A nanobody against a Burkholderiaceae type IV secretion protein

The surface that this nanobody covered was a patchwork of helices, loops and a bit of strand, with greasy side chains set among charged ones. It belonged to a type IV secretion system protein from Burkholderiaceae. All the structures and binding effects here were inferred by computation, and none was observed experimentally.

The target sequence: MVKQLAAYNPDDQAKRTAIKQDVEHWFTIEPVLTDDIRTSRLAKNINAVKAKMIGNAKNQFASWISDDKPFDQITTNPKLVREPKVTNVSLLEDSTVVVEFTTSTRQSPADKPVEVRFALTMRYQIIPPTAEDVLGTNPYGLYYPFFTLQKTGA

The starting nanobody: QVQLQESGGGLVQAGGSLRLSCAASGTNLINNDPGWYRQAPGKEREFVATIIDRTKIFYADSVKGRFTISRDNAKNTVYLQMNSLKPEDTAVYYCAVDEYEDKNTVTFKEYWGQGTQVTVSS

In silico complex, binder last:
Amino acid sequence: MVKQLAAYNPDDQAKRTAIKQDVEHWFTIEPVLTDDIRTSRLAKNINAVKAKMIGNAKNQFASWISDDKPFDQITTNPKLVREPKVTNVSLLEDSTVVVEFTTSTRQSPADKPVEVRFALTMRYQIIPPTAEDVLGTNPYGLYYPFFTLQKTGA
Amino acid sequence: QVQLQESGGGLVQAGGSLRLSCAASGTNLINNDPGWYRQAPGKEREFVATIIDRTKIFYADSVKGRFTISRDNAKNTVYLQMNSLKPEDTAVYYCAVDEYEDKNTVTFKEYWGQGTQVTVSS
């Protein structure tokens, strides 16, 4: 008897925190400290986000990877750093979230960063996390069936 | 070679019910993430329901409470029970399966069935 499943709803601050962390994992490129990029923190973070993509968002995320090529970028230039900064997380009605963020990308420590502004609009669904989810990368049971990513400025 | 075969579509009056089936061969559905999608004329294909990690079930908001996804592992078949059907549910319904090669990659192979027509009359 699972009467509490219908009442499971993390508060808004928990949702904003989890979504902000997902965007940070999604858009960060940092130095690879392991011998194998597949075991890098970059790979772990991107795979954690990929695991939350469901429905149409699976193909949308695959397309983003194919276009952005984060693994190719860091492999080609090991000094490359991309740092996202989330400036706003707006929870809207109907389980829609808009995340406003920038990325700051530099090809080496001596270079001036290139800044780009984005708006990421996502649908989300939440289910009670399993014990494995809580110990892993999805403690709030958050999933994304659809998103759009818009460049809003440079 | 993965093949998906949908069945169970047809014409039904509003308020009625249909049960769609998707029989898979060449892959084991329990190890993959099966789902249902639909496409109405002039619209983009949209997500309807999926089972993730064997037990996590998600629905599009438009069908939640009316549709139920389930599977029969012995028959390697996924189902969509559609109740309280509305004219706006009229679409071609597709079964799809995402097959992942490696947990450390972000790529997957996506397989689709041929689709089955569901028409809901007023």

Residues are numbered straight along each chain, without an antibody scheme. At the outset, the binder's CDR2 and nearby framework lay across the target's Ile54, Gly55, Ile127 and Tyr143, while CDR3 reached toward the target's Lys50, Lys58 and Phe71. Each candidate was made from, and compared with, the best design up to that point, which we'll call the parent sequence.

1. With I52G, the binder was predicted to hold the target far less firmly. Ile52, in CDR2, had rested against the target's Ile54, and with glycine there, no reliable binding arrangement emerged. Removing the side chain probably cost a hydrophobic contact and may also have loosened the loop.

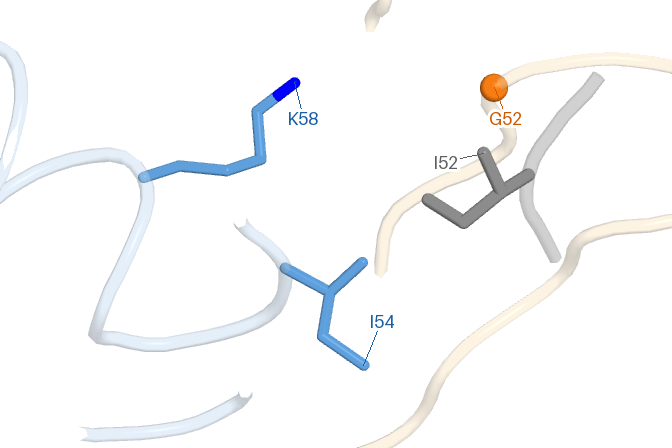
I52G is shown near the target's Ile54 and Lys58, with the old side chain gray, the new one orange and target residues blue, as in all the close-ups. Here and below, any dashes link polar atoms that lie close in one sampled model; the text goes by what most predictions agree on, which may be fewer bonds.

2. What F58L/Y100I did to predicted binding was leave it about as it was. In CDR2, Leu58 touched the same target residues as phenylalanine had: Ile54, Gln125, Ile127 and Tyr143. In CDR3, Tyr100 had leaned on the target's Lys50, whereas isoleucine found no lasting partner. The binder also lost Asp33's salt bridge to target Lys58 and Glu110's hydrogen bond to target Asn59. Either these losses mattered little or something offset them, and the parent sequence stayed.

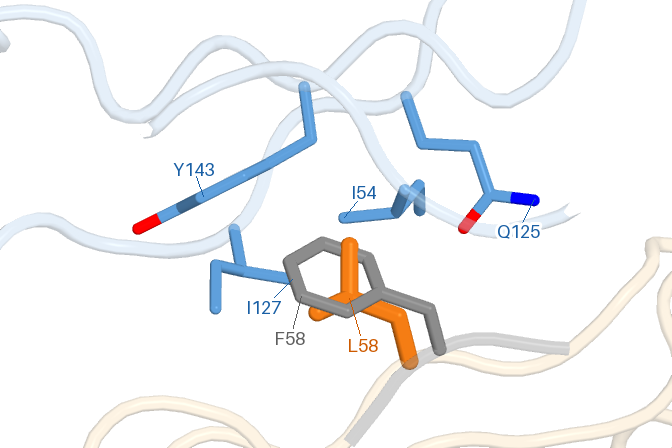
F58L is shown with the target's Ile54, Gln125, Ile127 and Tyr143.

3. Predicted affinity following F58W/F108L turned out much lower, and the binder could not be placed with confidence. Phe58 had filled the patch around target Ile127, while Phe108 in CDR3 had lain against target Lys58, Asn59 and Ala62. Tryptophan may have been too bulky for the first site, but we couldn't separate the two replacements.

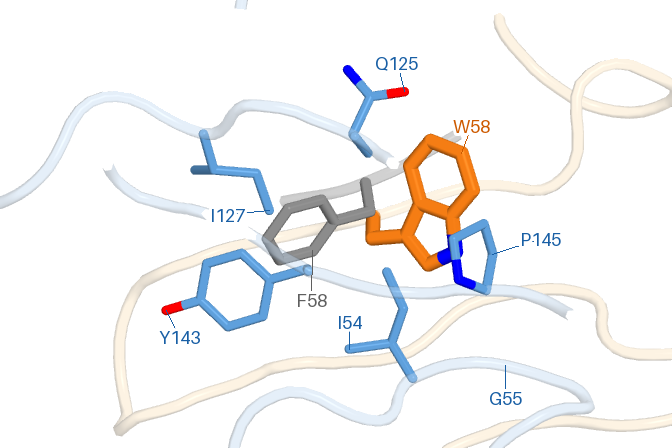
F58W is shown with the target's Ile54, Gly55, Gln125, Ile127, Tyr143 and Pro145.

4. With K103T in place, the binder appeared in the modelling to roughly match the parent sequence. Lys103, in CDR3, had only grazed the target's Asn47, and threonine brushed Asn47 and Arg38 just as lightly. Neither side chain seemed to contribute much, and the replacement was not kept.

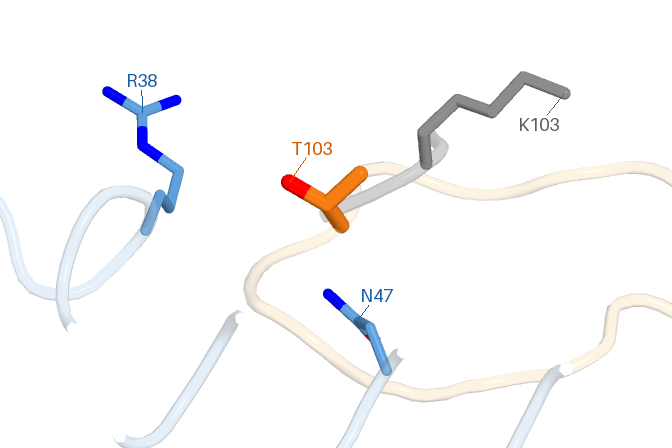
K103T is shown with the target's Arg38 and Asn47.

5. For predicted binding, V106L was beneficial. Val106, in CDR3, had nestled among the target's Ile46, Lys50, Ile65 and Phe71. Leucine kept all of those neighbours and reached Asn47 too. Its extra carbon and longer reach plausibly filled this largely hydrophobic site better. This candidate became the parent sequence.

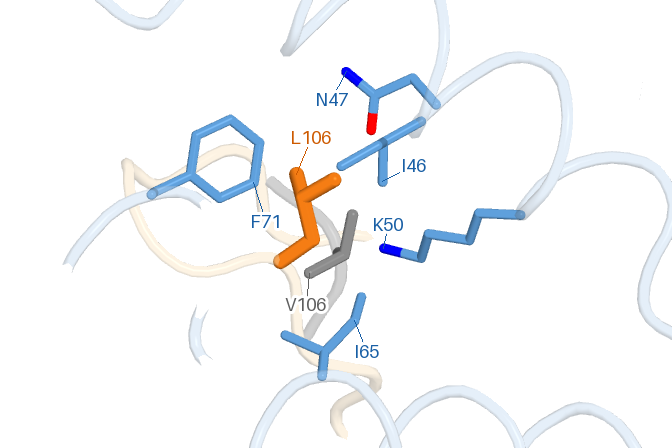
V106L is shown with the target's Ile46, Asn47, Lys50, Ile65 and Phe71.

6. Binding-wise, the K56Y/Y100S candidate was predicted to be severely impaired, and it yielded no trustworthy complex. Lys56, in CDR2, had been doing three jobs on the target: lying against Ile127, forming a salt bridge with Asp133 and hydrogen bonding to Tyr143. Tyrosine could not supply that positive charge. Since Tyr100 had only skimmed target Lys50, losing the lysine was the likelier cause, though the pairing left that unproven.

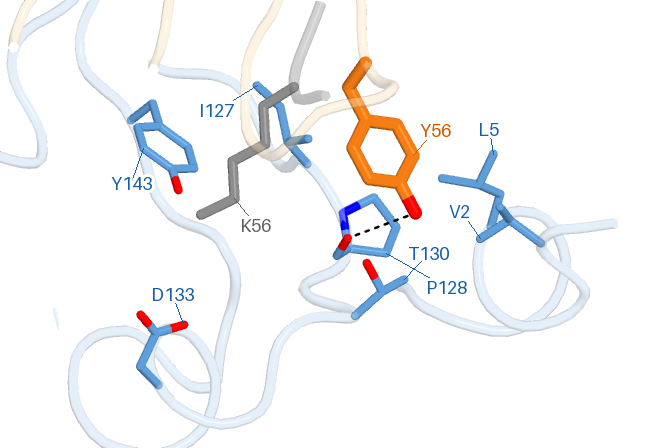
K56Y is shown with target residues including Ile127, Asp133 and Tyr143.

7. With D33Y, the modelled binder held the target much less firmly. Asp33, in CDR1, had by now only a marginal contact with the target's Lys58, yet the tyrosine version had no dependable fit at all. So faint a contact hardly explained the result. A large ring may have crowded the nearby loops, or the negative charge may have helped from a distance.

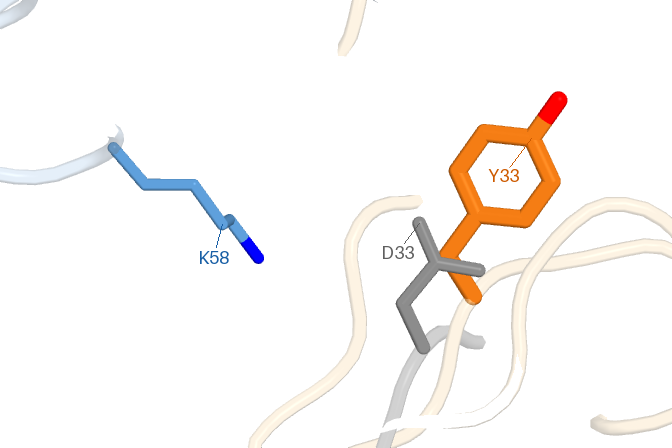
D33Y is shown with the target's Lys58.

8. What K56F/Y100Q did to predicted binding was weaken it sharply, leaving the binder's position unresolved. Phenylalanine could offer neither Lys56's salt bridge to target Asp133 nor its hydrogen bond to target Tyr143, while glutamine replaced a tyrosine that scarcely met the target. The common loss of Lys56 here and in candidate 6 pointed toward the lysine, although both candidates also put a polar residue at 100.

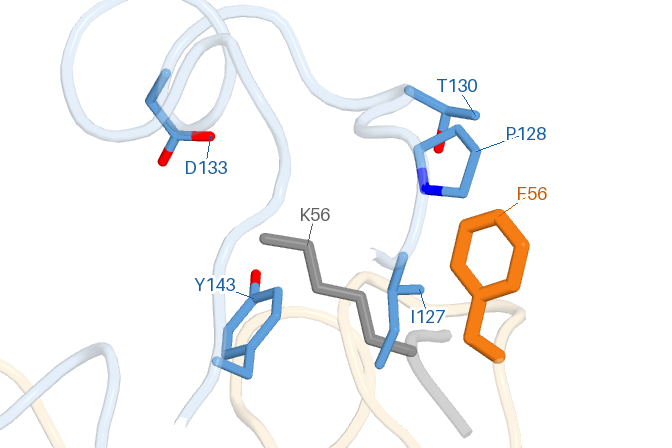
K56F is shown with the target's Ile127, Pro128, Thr130, Asp133 and Tyr143.

9. Computed affinity following F108N turned out essentially unchanged. In this parent sequence, the binder's Phe108 had rested on target Lys50 and Lys58, whereas the small, polar asparagine just brushed Ala62. The ring's contacts therefore seemed dispensable here, which cast more suspicion on the tryptophan in candidate 3. Phenylalanine was retained.

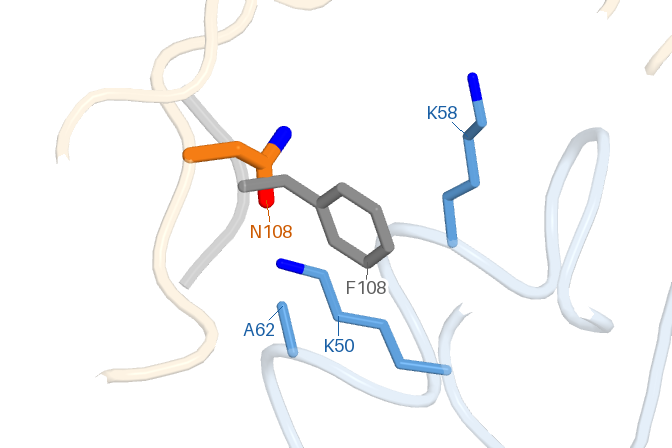
F108N is shown with the target's Lys50, Lys58 and Ala62.

10. With Y100V in place, the binder was predicted to outbind the parent sequence. Tyrosine had only grazed target Lys50, and valine made no consistent contact. The binder's Leu106 even lost touch with target Ile46 and Asn47, and its Glu110 gave up the hydrogen bond to Asn59. The contacts did not account for the gain. A beta-branched residue might have helped shape CDR3, although the similar isoleucine had brought no net gain alongside F58L. Y100V was carried forward with V106L.

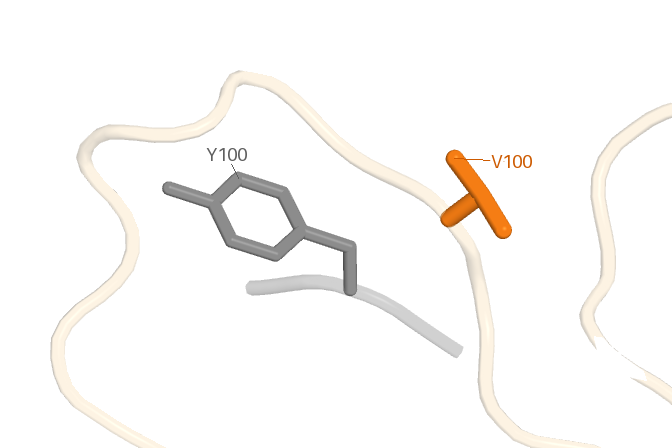
Y100V is shown with the old binder laid onto the new pose, and no target residue near enough to draw.

11. For predicted binding, D98V was very harmful. Asp98, in CDR3, had sat against the target's Lys58 and formed a salt bridge with it, and with valine no credible complex was found. The likely reason was that a hydrophobic side chain had taken the place of the lysine's charged partner.

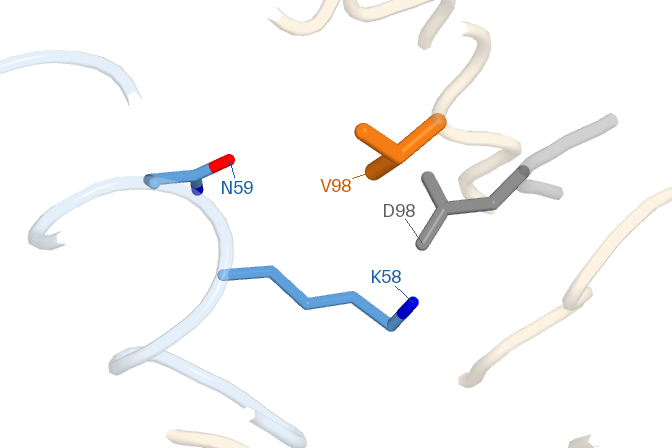
D98V is shown with the target's Lys58 and Asn59.

12. Binding-wise, the F58L/K103Y candidate was greatly impaired in the prediction, with no settled placement on the target. Phe58 had still covered the patch around target Ile127, and Lys103 now had a backbone hydrogen bond to target Asn47. Leucine had been tolerated in candidate 2, so tyrosine may have disturbed CDR3. But the parent sequence had changed since then, and either replacement, or both, could have been responsible.

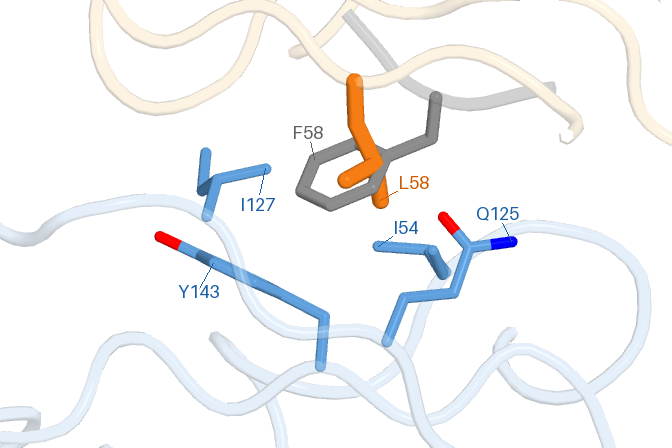
F58L is shown with the target's Ile54, Gln125, Ile127 and Tyr143.

13. With K103E, the binder was expected to hold the target less firmly. Glutamate kept the backbone hydrogen bond to target Asn47, so no lost contact explained the drop. Because neutral threonine had been tolerated earlier, the trouble may have been the added negative charge in an already acidic CDR3.

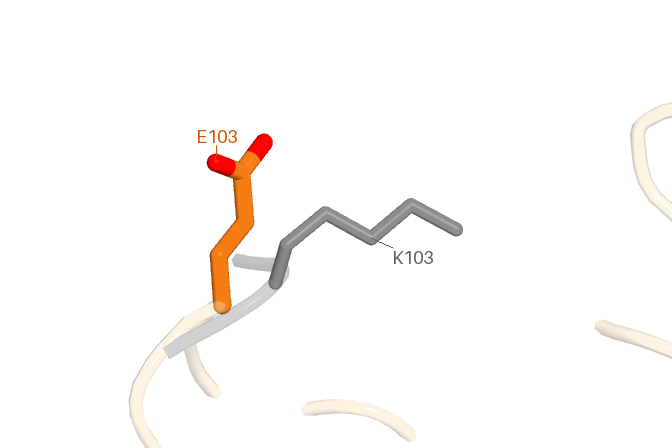
K103E is shown with no target residue near enough to draw.

14. What E99P/T105S did to predicted binding was strengthen it. Neither glutamate nor proline at 99 had a regular partner on the target. Thr105 had hydrogen bonded to target Lys50, and Ser105 did so through its backbone, while the binder's Phe108 gained a contact with target Ile65. Proline may have stiffened CDR3, or serine may have let it settle differently, but neither was tested alone. Both entered the parent sequence.

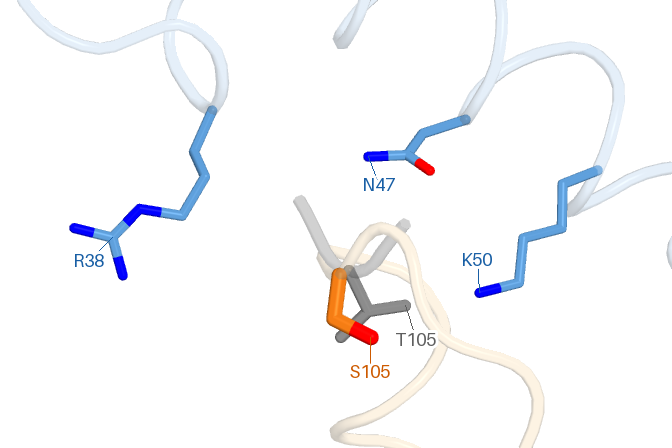
T105S is shown with the target's Arg38, Asn47 and Lys50.

15. Predicted affinity following N104T turned out about the same. Asparagine and threonine at this CDR3 position each made only glancing contact with the target's Asn47, so the exchange of small polar side chains probably had little to act on. Asn104 stayed.

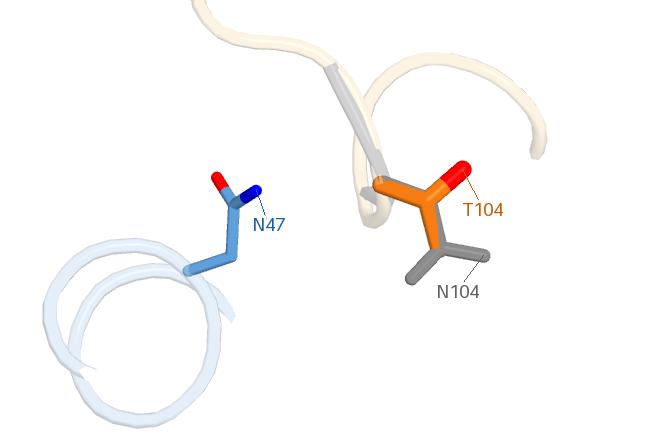
N104T is shown with the target's Asn47.

The best design overall was candidate 14, which carried E99P/Y100V/T105S/V106L, all in CDR3. It had a confidently modelled interface and was predicted to bind far better than the starting nanobody.

Its sequence: QVQLQESGGGLVQAGGSLRLSCAASGTNLINNDPGWYRQAPGKEREFVATIIDRTKIFYADSVKGRFTISRDNAKNTVYLQMNSLKPEDTAVYYCAVDPVEDKNSLTFKEYWGQGTQVTVSS

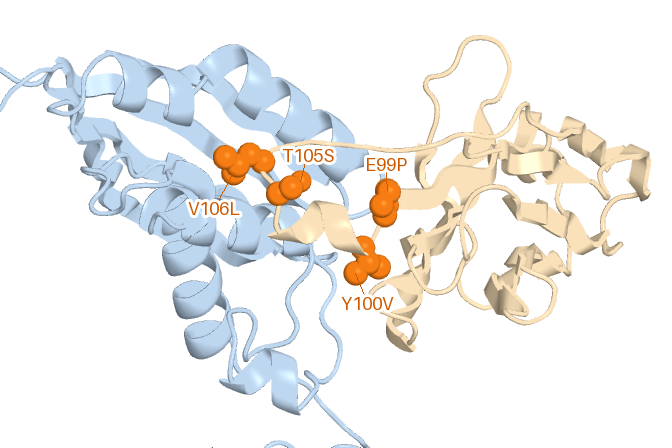
The final complex is shown with the target pale blue, the binder pale orange and the side chains that differ from the start as orange spheres.

So what did this target want from a binder? In CDR2, the predictions favored hydrophobic side chains at 52 and 58, covering target Ile54 and Ile127, and a lysine at 56 facing target Asp133 and Tyr143. Nearby framework contacts persisted but were never varied: the binder's Tyr37 and Phe47 on Gly55, and its Asp61 paired with Arg123.

In CDR3, they favored an acid at 98 opposite target Lys58 and a leucine at 106, which ended up against target Ala43 and Phe71. They also favored valine at 100, and proline at 99 together with serine at 105, in a loop whose backbone hydrogen bonded to target Lys50. Positions 104 and 108 each tolerated a small polar replacement.

The replacements to avoid, by these predictions, were glycine at 52, tyrosine at 33, valine at 98 and glutamate at 103. Aromatic rings at 56, tryptophan at 58 and tyrosine at 103 were also suspect, though each was seen only alongside another change.